The starting design is a 63-residue minibinder that lays its first helix across a largely helical face of its target, a phage tail assembly chaperone from Eubacteriales.

Target sequence: MADKKSLKYFMRPEAKEEQTVFAPGPDTILGEDGKPITLEIRVLHNDHIRKLNESYRTRKMATDKKGNPIVANGVVVYKEDRDSARAARHIIAEALVYPDMKDKELQEFFNCYDMVDMVDKVFPSADEYNHVSRVVLAALGLGPAVEVEDDDEKEIGDAKN

Starting design: STEEEKVLLLWDMFFFFPQVAAGELSEEEIEEEIEKLEEKLKEIGGDPDEEIKIMKKILEEAQ

Here is the predicted structure of the unmutated complex.
């Protein structure tokens, strides 16, 4: 062991703790104090996000306006197709620690056993879904502000500008 | 509605930038996706000059 700089300080447990942040839930879901229920959000690792997004990527045969396959150089051309709406819901479902989209009691209540489909069950209105999307995106650090000109409000971490 | 379109745009950007950082996209695919994002931003009345400037700066740093 003649190493001047030990690597032991970087030999941390593989399952490094994912950071958890708190954010207000939609204004339509209130606690007993009349305030929005606080959501608990897990900050997913980028590798997890990329793998999840890739699982919703499909390739479809490219077709002309009449539905015929497009062929180039003797090979059928393919186009990428991605179910971004379901991918987004899956990210939300993976990120939410509270409410937990995998909770069996909650799933039994909605008669829904798919954690991704649960997002629409728990947050059925567009306003609720949009709110949850924004707080999850902010927690994950990839929600660039679309003209946040007067941002005195502190949300999950610092809001990105 | 406009709010729903903004959220969809945020999700599109959320999925796009990690792909660029990981080198999963060719330069042609990157330019194509940027053009698509610019069209969506214009449709919702955003400031295309500021957002386009930010996206181009990110792409230059990713190279």
């Amino acid at each position: 062991m003649a190493d001047k700089k030990s690597l032991k300080y970087f030999m941390r447990p593989e399952a490094k703790e994912e950071q958890t942040v708190f954010a207000p839930g939609p204004d339509t879901i209130l606690g007993e104090d009349g305030k929005p229920i606080t959501l608990e959000i897990r900050v997913l690792h980028n590798d997890h996000i990329r793998k999840l997004n890739e699982s919703y990527r499909t390739r479809k045969m490219a077709t002309d306006k009449k539905g015929n396959p497009i062929v180039a150089n003797g090979v059928v051309v393919y186009k990428e197709d991605r179910d971004s709406a379901r991918a987004a819901r899956h990210i939300i479902a993976e990120a939410l620690v509270y409410p937990d989209m995998k909770d069996k009691e909650l799933q039994e209540f909605f008669n829904c056993y798919d954690m991704v489909d649960m997002v629409d069950k728990v947050f059925p209105s567009a306003d609720e879904y949009n709110h949850v999307s924004r707080v999850v995106l902010a927690a994950l650090g990839l929600g660039p502000a679309v003209e946040v000109e007067d941002d005195d409000e502190k949300e999950i971490g610092d809001a990105k500008n | 509605s406009t709010e729903e379109e903004k959220v969809l745009l945020l999700w599109d950007m959320f999925f796009f930038f990690p792909q660029v950082a990981a080198g999963e996209l060719s330069e042609e695919e990157i330019e194509e996706e940027i053009e698509k994002l610019e069209e969506k931003l214009k449709e919702i009345g955003g400031d295309p000059d500021e957002e386009i400037k930010i996206m181009k700066k990110i792409l230059e740093e990713a190279q």

Binder W11, F14 and F15 cover a hydrophobic patch that includes target I49, I91 and L137. On either side, binder E3 and E24 form salt bridges with target R134 and R50, respectively. All structures and binding outcomes here are computational estimates, and none has been measured. Each candidate mutates the working design, the best binder so far.

## Candidate 1

Problem: What does E3D, a shorter acid at the start of helix 1, do?

Solution: Predicted binding is essentially unchanged. D3 keeps the salt bridge to target R134 and adds a hydrogen bond to N130, to no evident benefit. E3 stays.

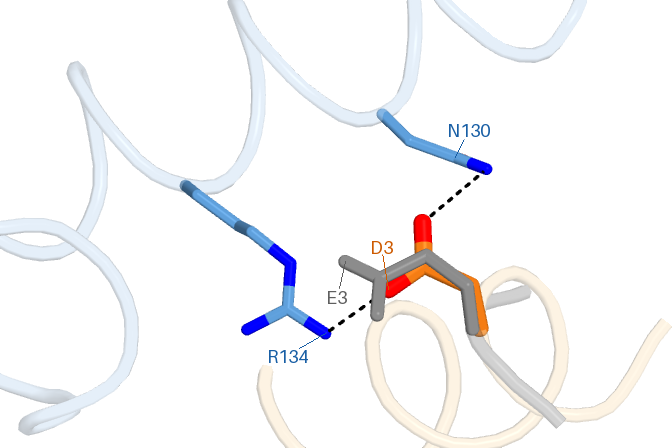
E3D beside target N130 and R134, with the old side chain gray, the new one orange and target residues blue. The close-ups each come from a single predicted structure, whose polar contacts are dashed; the text counts only contacts that most of the models share.

## Candidate 2

Problem: How do L8Q and P18V, both in helix 1, fare together?

Solution: They are predicted to improve binding greatly. L8 had no stable contact, whereas Q8 hydrogen-bonds to target S84 and rests on A85. V18 keeps proline's contact with target R50 and adds I49, as the pose shifts. Removing proline may also steady the helix, but neither mutation is tested alone. Both enter the working design.

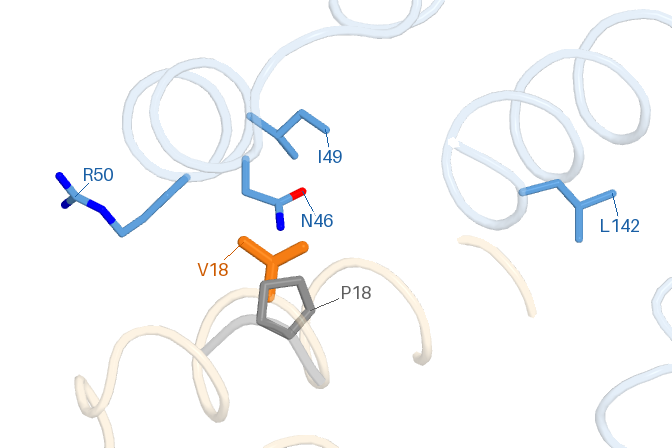
P18V with target N46, I49, R50 and L142.

## Candidate 3

Problem: What happens when E3V removes the charge at position 3?

Solution: The candidate ranks about level. The pose shifts, and V3 trades the salt bridge with target R134 for packing against A126 and N130. That bridge appears replaceable, though E3 is retained.

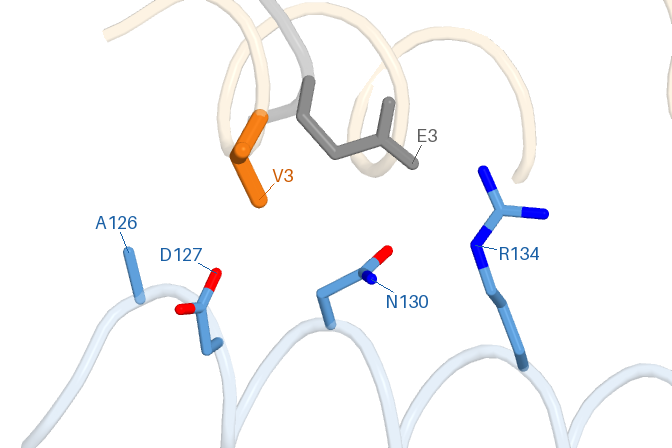
E3V with target A126, D127, N130 and R134.

## Candidate 4

Problem: What follows from L10Y, W11Y and D12T, mid-helix 1?

Solution: Predicted binding is far weaker, and the mutations are dropped. No reliable pose emerges. Previously L10 grazed the target, D12 hydrogen-bonded to its S84, and W11 nestled among its A88, I91, I92 and L137 while hydrogen-bonding to S133. Losing that large ring is a plausible cause, but the three effects cannot be separated.

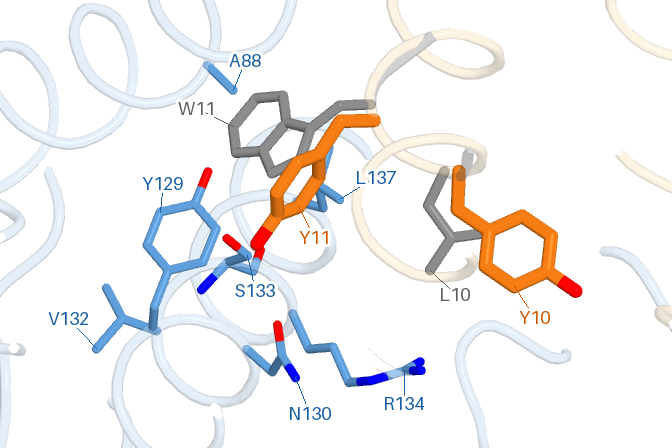
W11Y and L10Y overlaid on the earlier pose, near target A88, S133, R134 and L137.

## Candidate 5

Problem: Does P48D, in the loop before helix 3, matter?

Solution: It is computed to be favorable and joins the working design. Neither residue touches the target consistently, so direct contacts do not explain the gain. The pose shifts, perhaps because aspartate gives the loop more freedom.

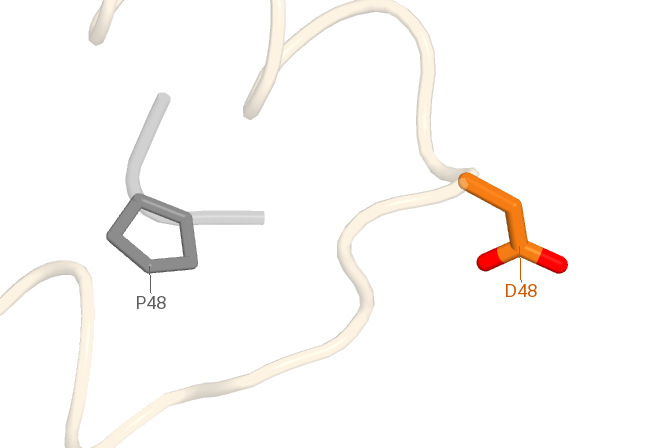
P48D with the old and new binders superimposed and no target residue close enough to draw.

## Candidate 6

Problem: How does F14L in helix 1 combine with E24W in a loop and E51L in helix 3?

Solution: The combination ranks far worse and is set aside. L14 keeps target L137 and L142 but loses I49, L140 and G143. W24 lies against target E54, giving up the salt bridge to R50, and L51 gives up the one to R134. Removing both charge pairs while thinning the packing may be too much at once.

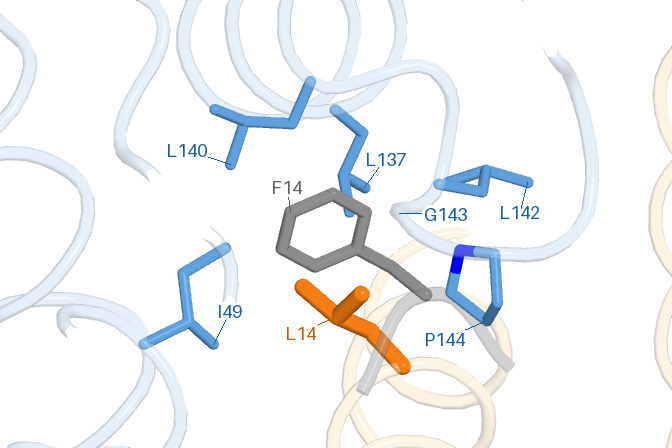
F14L with target I49, L137, L140 and L142.

## Candidate 7

Problem: What do W11I in helix 1 and I58Y in helix 3 do?

Solution: They are predicted to impair binding severely, and neither is kept. The complex cannot be modelled with confidence. Isoleucine can supply neither tryptophan's broad surface nor its hydrogen bond to target S133. Tyrosine might also crowd target P144, where I58 rested, so the cause remains uncertain.

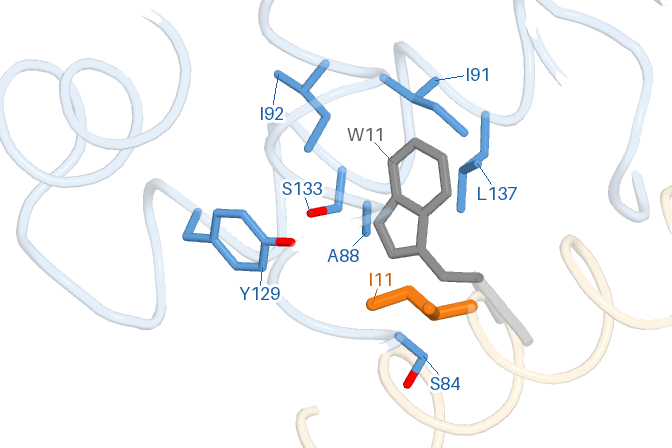
W11I with target A88, I91, I92, S133 and L137.

## Candidate 8

Problem: What comes of reversing a charge in helix 3 with E51R?

Solution: The effect is computed to be neutral. The salt bridge to target R134 disappears, and R51 only brushes that residue. This bridge, too, seems dispensable by itself. E51 remains.

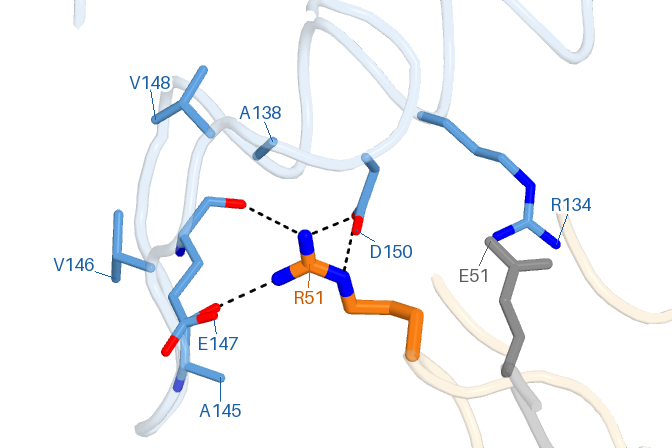
E51R with target R134, A138 and V146.

## Candidate 9

Problem: How does W11S fare on its own?

Solution: It ranks worse, so W11 stays. Serine touches target A85 and hydrogen-bonds to Y129, but abandons tryptophan's contacts with A88, I91, I92, S133 and L137. The pose shifts, and binder F14 loses target I49. This single mutation suggests that a small polar group cannot replace the ring's hydrophobic bulk.

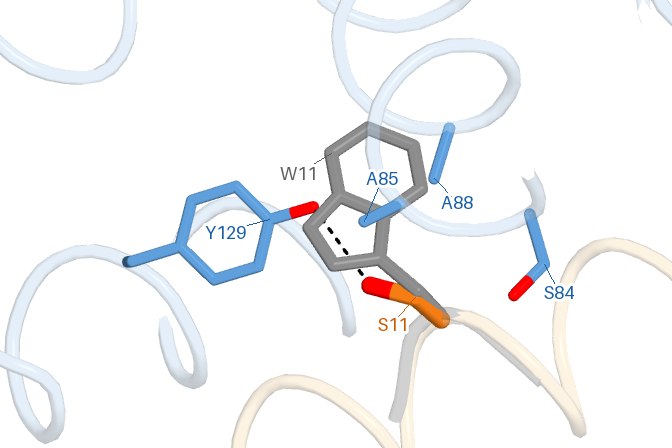
W11S with the binders superimposed, near target S84, A85, A88 and Y129.

## Candidate 10

Problem: What does E50M do in helix 3?

Solution: Predicted binding holds steady. E50 had no lasting partner, while M50 lies against target E147. An acidic neighbor probably offers methionine little hydrophobic burial. The working design is unchanged.

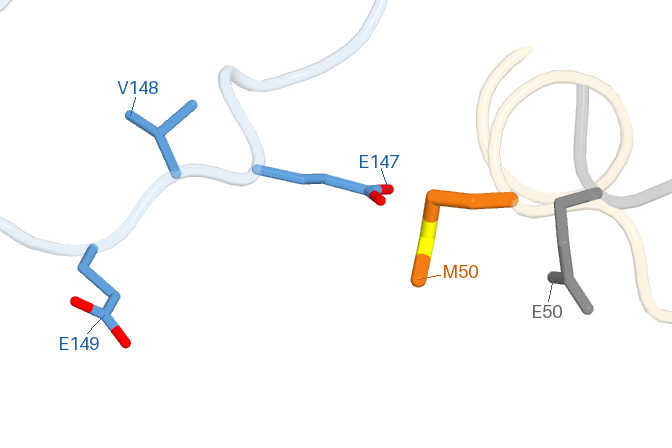
E50M with target E147, V148 and E149.

## Candidate 11

Problem: How do V18E, Q19W and A22W, late in helix 1, fare?

Solution: Together they rank about the same and are not adopted. E18 keeps target I49 and swaps R50 for L142. W19 settles against target N53 and R82, which Q19 only skimmed, and W22 adds target N46 to alanine's contact with R50. Binder E24 loses its packing on target R50, so gains and losses may cancel.

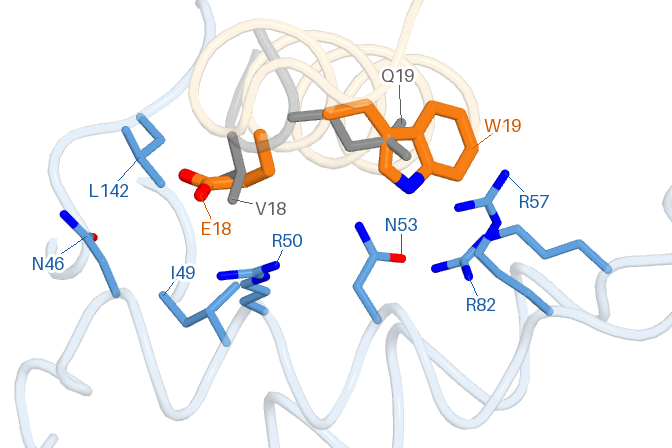
Q19W and V18E with target I49, R50, N53, R82 and L142.

## Candidate 12

Problem: What results from F15L and Q19L, a turn apart in helix 1?

Solution: The pair is computed to be highly unfavorable and is discarded. No dependable pose is found. F15 had covered target N53, A87, A88 and I91, while Q19 made only glancing contacts with polar residues. Less packing at 15, a greasy side chain at 19, or both could be responsible.

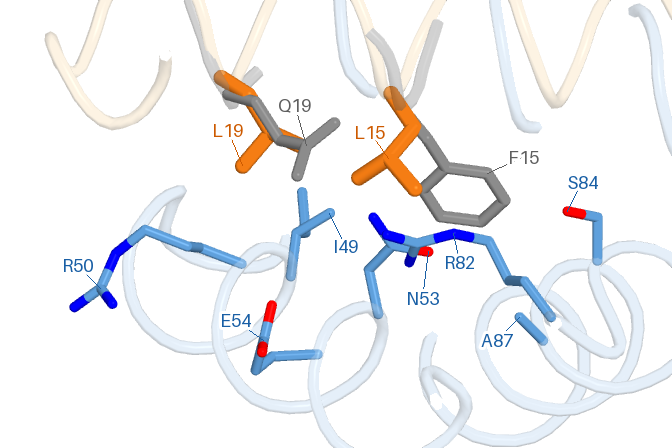
F15L and Q19L overlaid on the earlier pose, near target I49, N53, R82 and A87.

## Candidate 13

Problem: What happens with L10Y, F14S and F15L, all in helix 1?

Solution: Predicted binding is about the same. Y10 reaches target P144, S14 replaces hydrophobic packing with a hydrogen bond to the backbone of target G143, and L15 keeps target N53 and I91. The new contacts may offset the lost rings. L10Y and F15L can thus be tolerated in some combinations, but the working design stands.

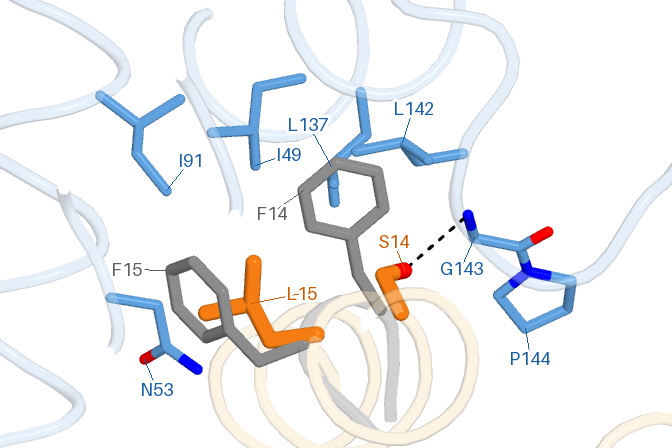
F14S and F15L with target N53, I91, L137 and G143.

## Candidate 14

Problem: What does shortening an acid early in helix 1, E4D, do?

Solution: It is predicted to improve binding and is carried forward. E4 leaned on target A126, whereas D4 hydrogen-bonds to N130. The shorter chain probably positions its carboxylate better for that amide. The gain comes even though binder E24 loses its salt bridge to target R50.

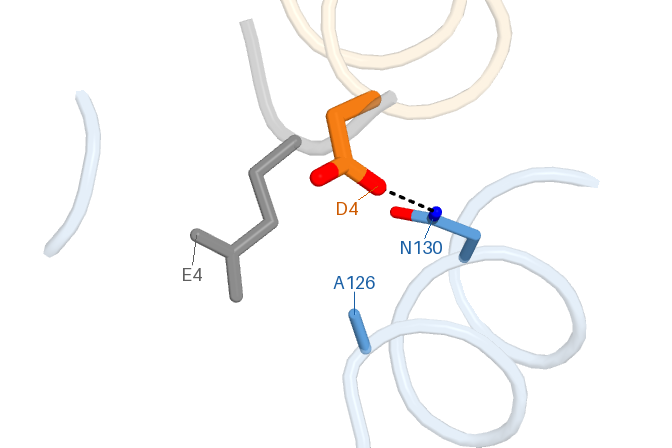
E4D with target A126 and N130.

## Candidate 15

Problem: How does F14L fare alongside E24D in the loop and E50Q in helix 3?

Solution: Predicted binding is stronger, and all three are kept. L14 holds target L137 and L140 but releases I49, I91 and L142, while binder F15 picks up I49. E24 had paired with target R57; D24 pairs with R50 instead, still near the like-charged E54. Q50 lightly touches target E149 and E153, where losing a negative charge may ease repulsion. No single mutation can be credited, but F14L evidently need not be harmful.

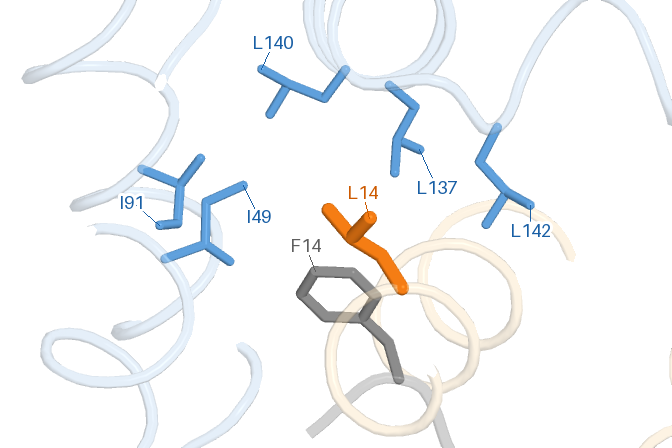
F14L with target I49, I91, L137, L140 and L142.

## Candidate 16

Problem: What does adding a positive charge to helix 1 with Q19R do?

Solution: The ranking barely moves, and Q19 stays. Arginine exchanges a hydrogen bond to target E54 for a salt bridge to E80, but also lies against the positive R82. Attraction and repulsion may balance.

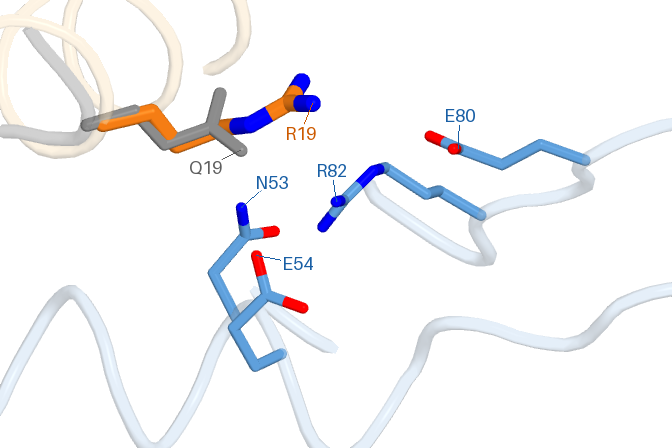
Q19R with target N53, E54, E80 and R82.

## What the target wants

The best design is candidate 15, carrying E4D, L8Q, F14L, P18V, E24D, P48D and E50Q. It ranks far better than the start, with a confidently predicted interface.

Final design: STEDEKVQLLWDMLFFFVQVAAGDLSEEEIEEEIEKLEEKLKEIGGDDDQEIKIMKKILEEAQ

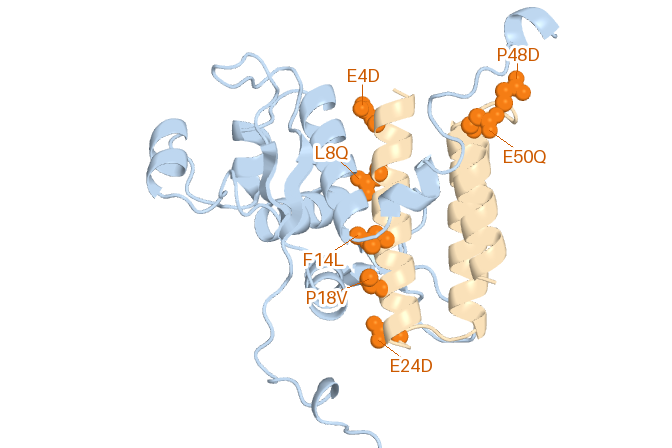
The final complex, with the target pale blue, the binder pale orange and mutated side chains as orange spheres.

The predictions favor a helix anchored by W11, which packs against target A88, I91, I92 and L137 and hydrogen-bonds to S133. Binder L10, L14, F15 and V18 extend the hydrophobic face, though positions 14 and 15 accept smaller residues in some combinations.

At the edges, they favor a short acid at 4 for target N130, and aspartate over proline at 48. Glutamine at 8 and 50, valine at 18, and aspartate at 24 facing target R50 belong to favorable combinations, without individual proof.

Above all, the predictions argue against replacing W11, since every candidate that does so ranks worse. They also caution against pairing leucines at 15 and 19, or making 24 and 51 hydrophobic while shrinking 14. Extra contacts at 3, 19, 22 or 50 do not reliably strengthen predicted binding.